Substitutions in a minibinder against Veg protein

The target is Veg protein from Candidatus Limadaptatus: MRDSGKSILETKDGVRRLKGVPLLVRIDSGRGKTTVVRGRVDGVFPAVFTLRLDNGEIRSFSYSDVHTRGVMFLPPDDDKT

The starting minibinder is: SRKARIEAIISLLIDLFLGIAWNLAQEGRLGEAFRHLRRAKRLVRKLEGSKQYRKYLSISRMMERRFKRKARRAAAQ

Here is the predicted structure of the unmutated complex.
Amino acid sequence: MRDSGKSILETKDGVRRLKGVPLLVRIDSGRGKTTVVRGRVDGVFPAVFTLRLDNGEIRSFSYSDVHTRGVMFLPPDDDKT
Amino acid sequence: SRKARIEAIISLLIDLFLGIAWNLAQEGRLGEAFRHLRRAKRLVRKLEGSKQYRKYLSISRMMERRFKRKARRAAAQ
């Protein structure tokens, strides 16, 4: 118990707590571009999680993408910020 | 209420980012840890006036001090 992979487990647990929670999400689209869209965590799996975006798209990310900021979760402050 | 719901979501995000920052720091990835800590601190400011504000402010400040000490030690090696 105390010797489980704490960094991955804690990140996975944190992402799991966001399932179904409406958020803004900043996604690194590659080539140095980022986009901010509305979405929510859809599925949480051992190696990856999925986001369901408001545009209907489903994207998958590793938990390390959260650490390296390939995907960032933001509060759902309407779209004003 | 809507305000309470948003504050609950902000609290979940703070917990996530503090946990990520902590884990990255334990792995020696301090630059990334600071970035997530700063993100958490920005969210804590959005909770100003709530019951949870002082707790998260205290936690974030303690973590920042610890991370700065780790960074100094790593730079000295």

All structures and binding effects described here are computed, not measured.

Round 1 makes Glu27Asp + Glu32Ala in the binder. Glu27, on the first helix, only grazes target Ser7, as Glu32, on the second, does target His67 and Thr68. The pair is expected to help and becomes the running best. Asp27 hydrogen-bonds to target Ser4 and Ser7, while Ala32 makes no lasting contact. The shorter acid may suit these serines, though either substitution could be responsible.

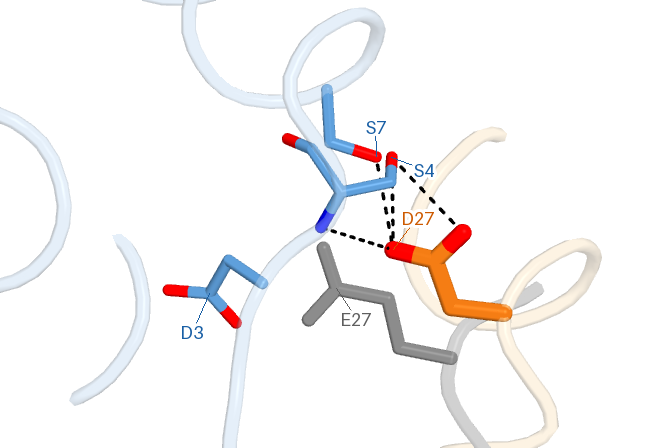
Glu27Asp is shown with the old side chain gray, the new one orange, and target Asp3, Ser4 and Ser7 blue. Here and below, any dashes link polar atoms that lie close in one sampled model; the text follows the consensus of the predictions, so the two can differ.

Round 2 tries Leu16Met + Arg35Met. Leu16 rests against target Gly14 and Phe73, and Arg35 lies against the similarly charged target Arg69. Together they are expected to hurt. Met16 adds target Leu18, and Met35 keeps its contact without the repulsion, so the contacts do not explain the loss.

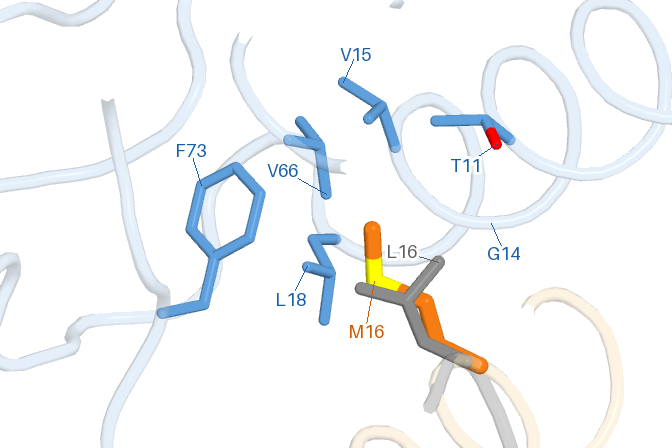
Leu16Met is shown with target Gly14, Leu18 and Phe73.

In round 3, Leu16Ile + Arg39His + Leu43Phe changes the same leucine and two second-helix residues: Arg39, on target Met72, and Leu43, on target Pro75. This is expected to hurt. His39 and Phe43 gain contacts, but Ile16 trades target Phe73 for Leu18, and binder Ile20 leaves target His67. A side chain branched near the backbone may fit position 16 poorly.

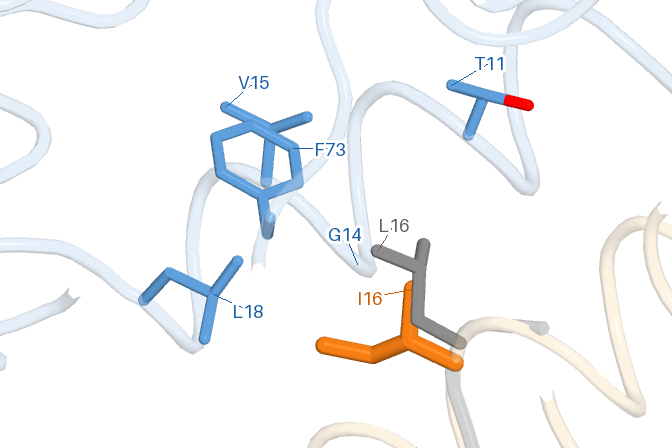
Leu16Ile is shown with target Gly14, Leu18 and Phe73.

Round 4 makes Ile20Tyr alone, where isoleucine touches target His67. It is expected to hurt badly. The binder can no longer be placed reliably on the target, perhaps because the ring is too large for this site.

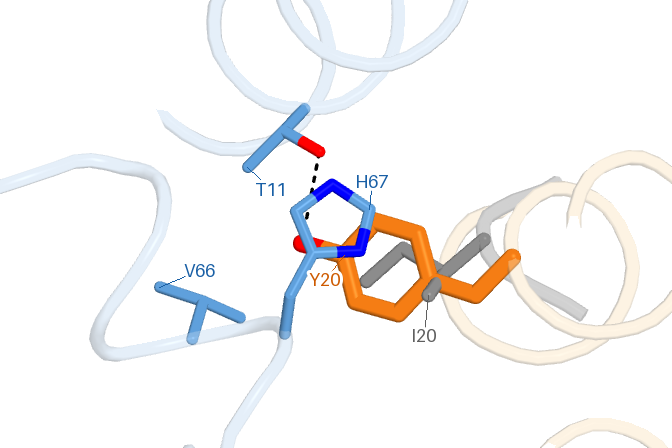
Ile20Tyr is shown with target Thr11, Val66 and His67.

Round 5 combines Leu12Glu + Ile20Tyr, replacing residues that touch target Leu18 and His67, respectively. The pair is expected to hurt severely, again leaving no dependable bound model. Charge beside a hydrophobic residue is generally costly, but the tyrosine alone could account for this result.

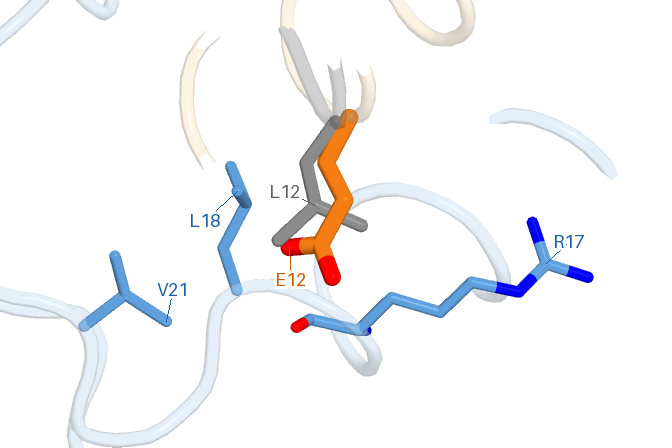
Leu12Glu is overlaid on the earlier design's pose, near target Arg17, Leu18 and Val21.

Round 6, Leu16Ala + Leu43Trp, shrinks the leucine on target Gly14 and Phe73 and enlarges the one on target Pro75. It is expected to hurt greatly, and the binder's placement becomes uncertain. A cavity at 16, crowding at 43, or both could be the cause.

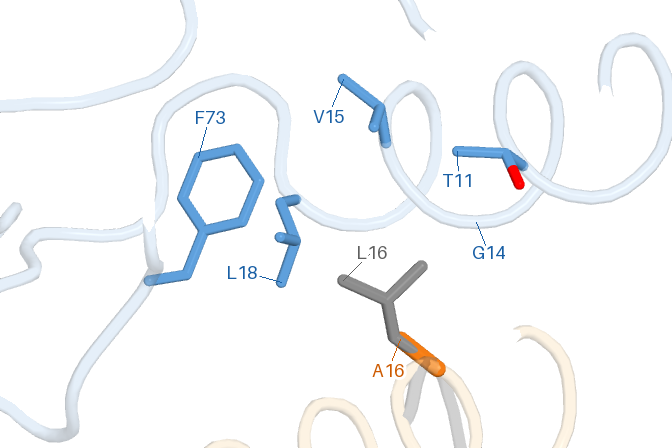
Leu16Ala is overlaid on the earlier design's pose, near target Gly14, Leu18 and Phe73.

Round 7 makes Phe17Tyr, at a first-helix ring that only brushes target Met72 and Phe73. This substitution is expected to help greatly and joins the running best. Tyr17 hydrogen-bonds to the backbone of target Phe73. Since only a hydroxyl is added, that bond probably explains the gain, anchoring a ring that was loosely engaged.

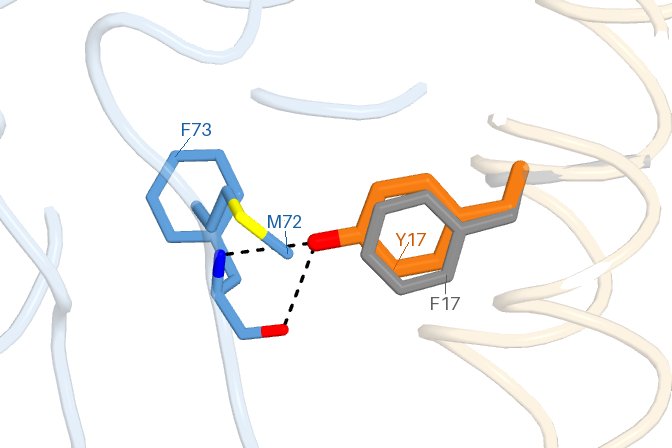
Phe17Tyr is shown with target Met72 and Phe73.

Round 8 tries Arg35Ile + His36Arg. Both old residues touch target Arg69, and His36 hydrogen-bonds to the backbone of target Val66 and His67. The change is expected to hurt badly. Ile35 loses touch with the target, and Arg36 keeps only the bond to His67. Binder Leu24 also leaves that histidine, suggesting that packing around it loosens.

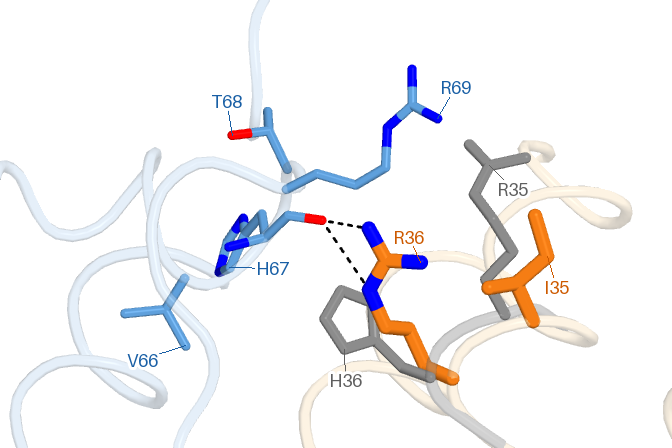
Arg35Ile + His36Arg is shown with target Val66, His67, Thr68 and Arg69.

Round 9 brings Leu13Ile + Arg35Glu + Arg39Lys. Leu13 nestles among target Leu18, Leu23, Phe73, Leu74 and Pro75, while both arginines lie near target Arg69. The set is expected to hurt. Glu35 forms a salt bridge with that arginine and Lys39 stays on target Met72, but Ile13 loses target Leu18. Packing lost here and elsewhere may outweigh the better charge match.

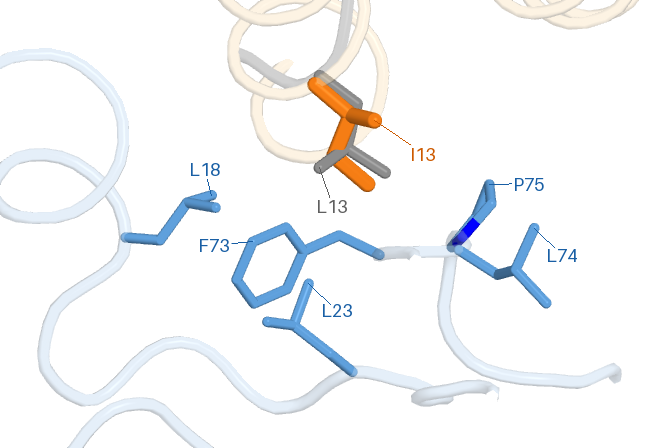
Leu13Ile is shown with target Leu18, Leu23, Phe73, Leu74 and Pro75.

Round 10 makes Arg2Thr + Ile9Met. Arg2 scarcely reaches target Asp77 and Thr81, whereas Ile9 sits against target Val21 and Pro76. These substitutions are expected to hurt. Thr2 has no stable contact, and Met9 adds target Leu23 and Pro75 while binder Ile6 loses target Pro76. The longer methionine may gain contacts at its neighbor's expense.

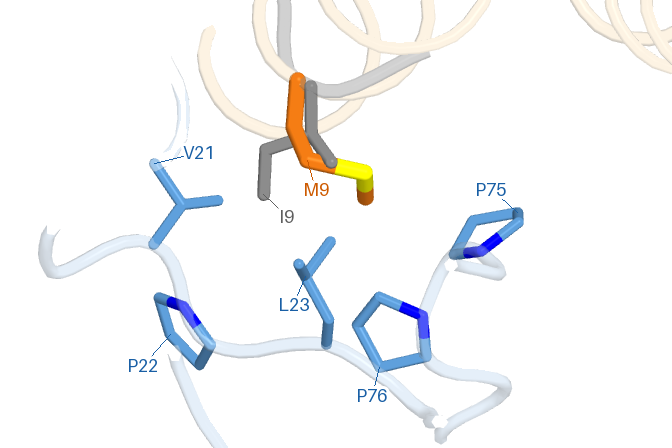
Ile9Met is shown with target Val21, Leu23, Pro75 and Pro76.

Round 11 tries Ile20Thr + Arg29Glu + His36Met. Ile20 touches target Thr11 and His67, loop residue Arg29 forms a salt bridge with target Asp3, and His36 bonds to the backbone of target Val66 and His67. The trio is expected to help and becomes the running best. Thr20 hydrogen-bonds to target Thr11 while still touching His67, Met36 lies against target Val66 and His67, and Glu29 has no steady partner. A small polar residue and a flexible hydrophobic one may more than repay the lost bonds, though their shares cannot be separated.

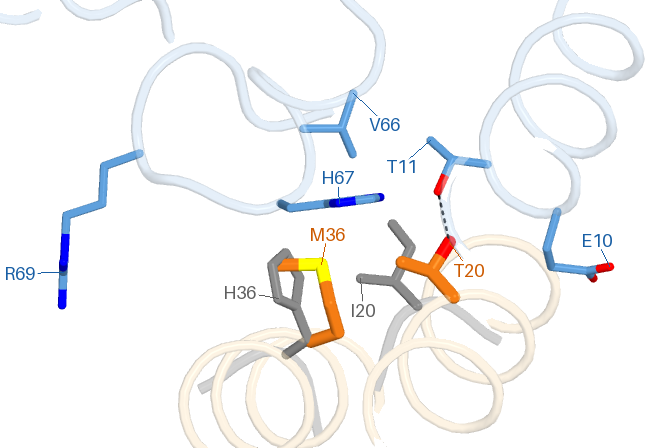
Ile20Thr + His36Met is shown with target Thr11, Val66 and His67.

Round 12, Leu13Phe + Leu43Phe, replaces the leucine in the target's hydrophobic patch around Phe73 and the one on target Pro75. It is expected to hurt severely. Both rings keep the leucines' partners, and binder Met36 loses target Val66. Extra bulk may strain the fit, but the contacts hardly explain so large an effect.

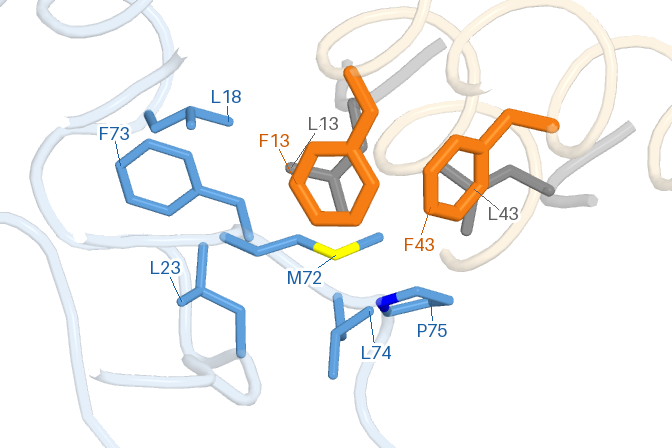
Leu13Phe + Leu43Phe is shown with target Leu18, Leu23, Phe73 and Pro75.

Round 13 makes Ile10Tyr + Met36His + Lys46Ile. Ile10 and Lys46 both touch target Pro75, and Met36 covers target Val66 and His67. This combination is expected to hurt greatly. Tyr10 stays on the proline, Ile46 does not, and His36 bonds to the backbone of target Val66. Binder Arg35 and Arg39 lose hydrogen bonds to the backbone of target His67 and Thr68, so the second helix may be less well seated.

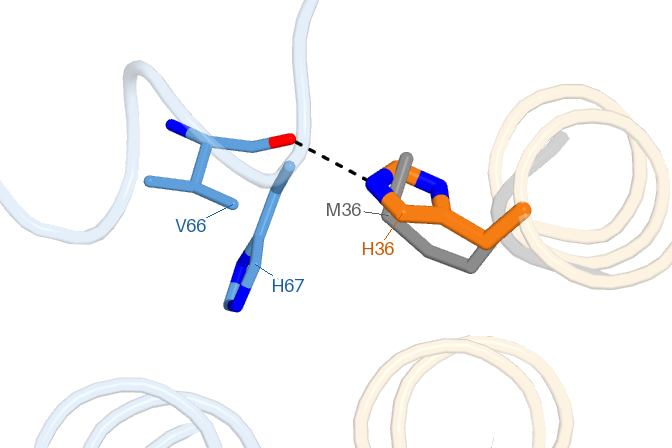
Met36His is shown with target Val66 and His67.

In round 14, Ile9Leu + Ile10Ala alters one isoleucine on target Val21 and Pro76 and another on target Pro75. The pair is expected to hurt badly. Leu9 keeps both partners, but Ala10 loses the proline, and distant binder Asp27 loses its bonds to target Ser7. Alanine is probably too short, although the new shape at 9 may contribute.

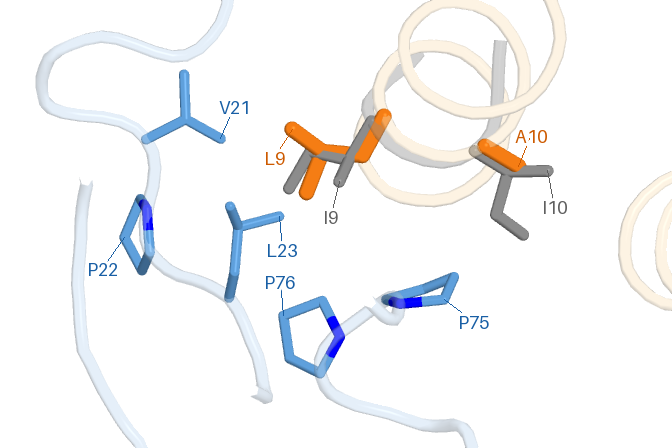
Ile9Leu + Ile10Ala is shown with target Val21, Pro75 and Pro76.

Round 15 tries Arg39Met. The arginine touches target Met72 and hydrogen-bonds to the backbone of target Val66 and Thr68. The substitution is expected to make little difference and is not kept. Met39 lies against target Arg69 and Met72, so new packing may offset the lost bonds.

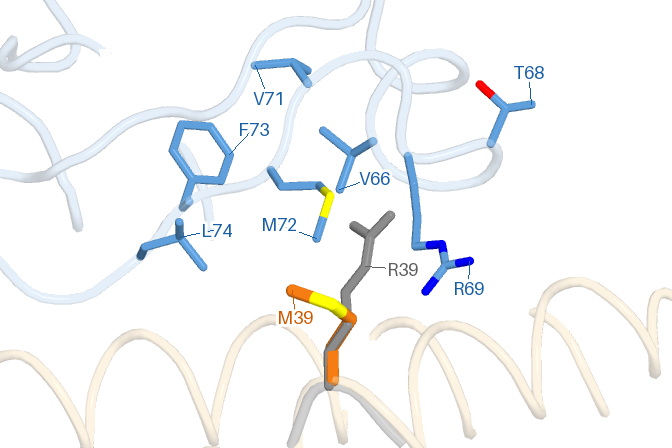
Arg39Met is shown with target Val66, Thr68, Arg69 and Met72.

Round 16 combines Leu13Tyr + Thr20Ile + Asp27Ser. Leu13 fills the hydrophobic patch, while Thr20 and Asp27 bond to target Thr11 and Ser7, respectively. Together they are expected to hurt severely. The binder shifts, Tyr13 loses target Leu18 and Pro75 while bonding to the backbone of target Leu74, and the hydrogen bonds at 20 and 27 disappear. Both the hydrophobic and the polar anchoring probably suffer.

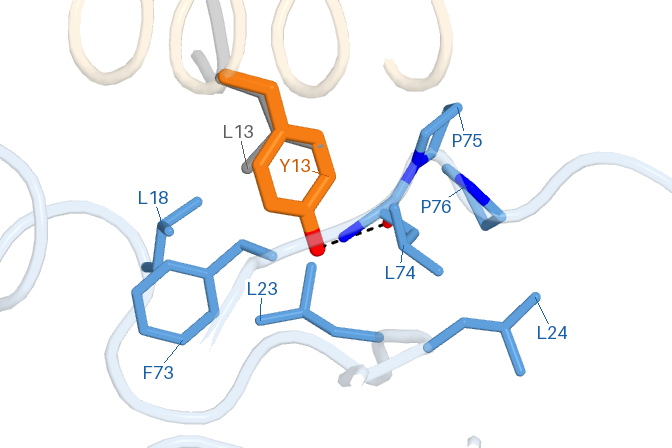
Leu13Tyr is shown with target Leu18, Leu23, Phe73, Leu74 and Pro75.

Round 17 makes Gly19Lys, where the glycine only skims target Glu10. It is expected to neither help nor hurt, so the running best stands. Lys19 touches that glutamate without forming a salt bridge, which may be why it adds little.

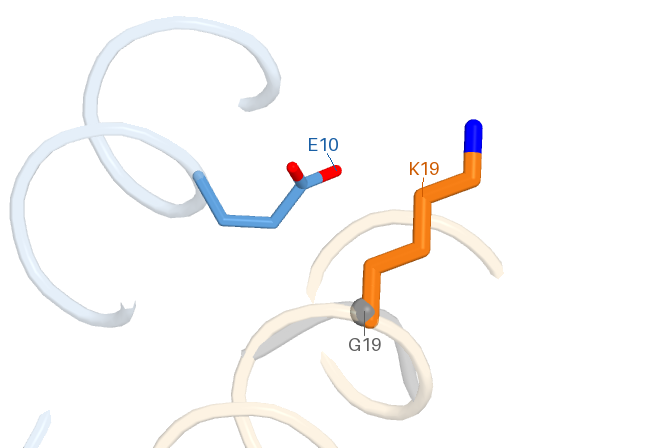
Gly19Lys is shown with target Glu10.

The best design overall comes from round 11 and carries Phe17Tyr + Ile20Thr + Glu27Asp + Arg29Glu + Glu32Ala + His36Met. It is predicted to bind far better than the starting design, with a confidently modelled interface.

Its sequence is: SRKARIEAIISLLIDLYLGTAWNLAQDGELGAAFRMLRRAKRLVRKLEGSKQYRKYLSISRMMERRFKRKARRAAAQ

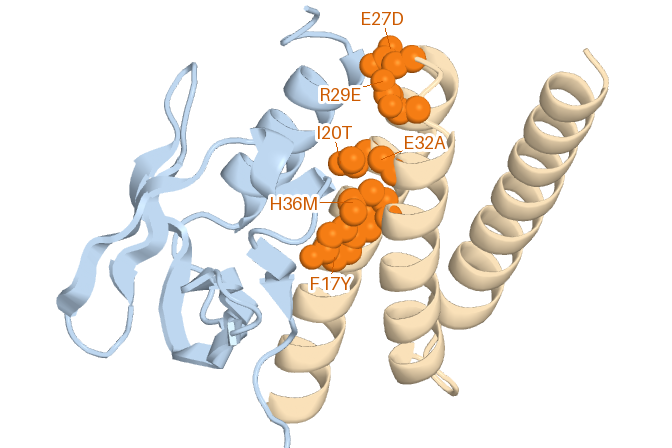
The whole final complex shows the target in pale blue and the binder in pale orange, with side chains that differ from the start as orange spheres.

Against this target, the predictions favor aliphatic side chains on the hydrophobic surface formed by target Leu18, Val21, Leu23 and Phe73 through Pro76. Binder Leu13 sits at its center, supported by Ile9, Ile10, Leu12, Leu16 and Leu43. Beside them, the best-supported choice is tyrosine at 17, bonding to the backbone of target Phe73. Further along, the predictions favor short hydrogen-bonding residues, binder Thr20 and Asp27, facing target Thr11 and Ser7, and methionine at 36 against target Val66 and His67, though each arrived with other substitutions. Binder position 19 tolerates lysine, and 39 tolerates methionine.

The clearest thing to avoid is tyrosine at binder position 20. On the evidence of combined substitutions only, the predictions also disfavor aromatic rings at 13 and 43, replacing Leu16 or the isoleucines at 9 and 10, and arginine at 36. They tend to favor added hydrogen bonds where the existing hydrophobic fit is preserved.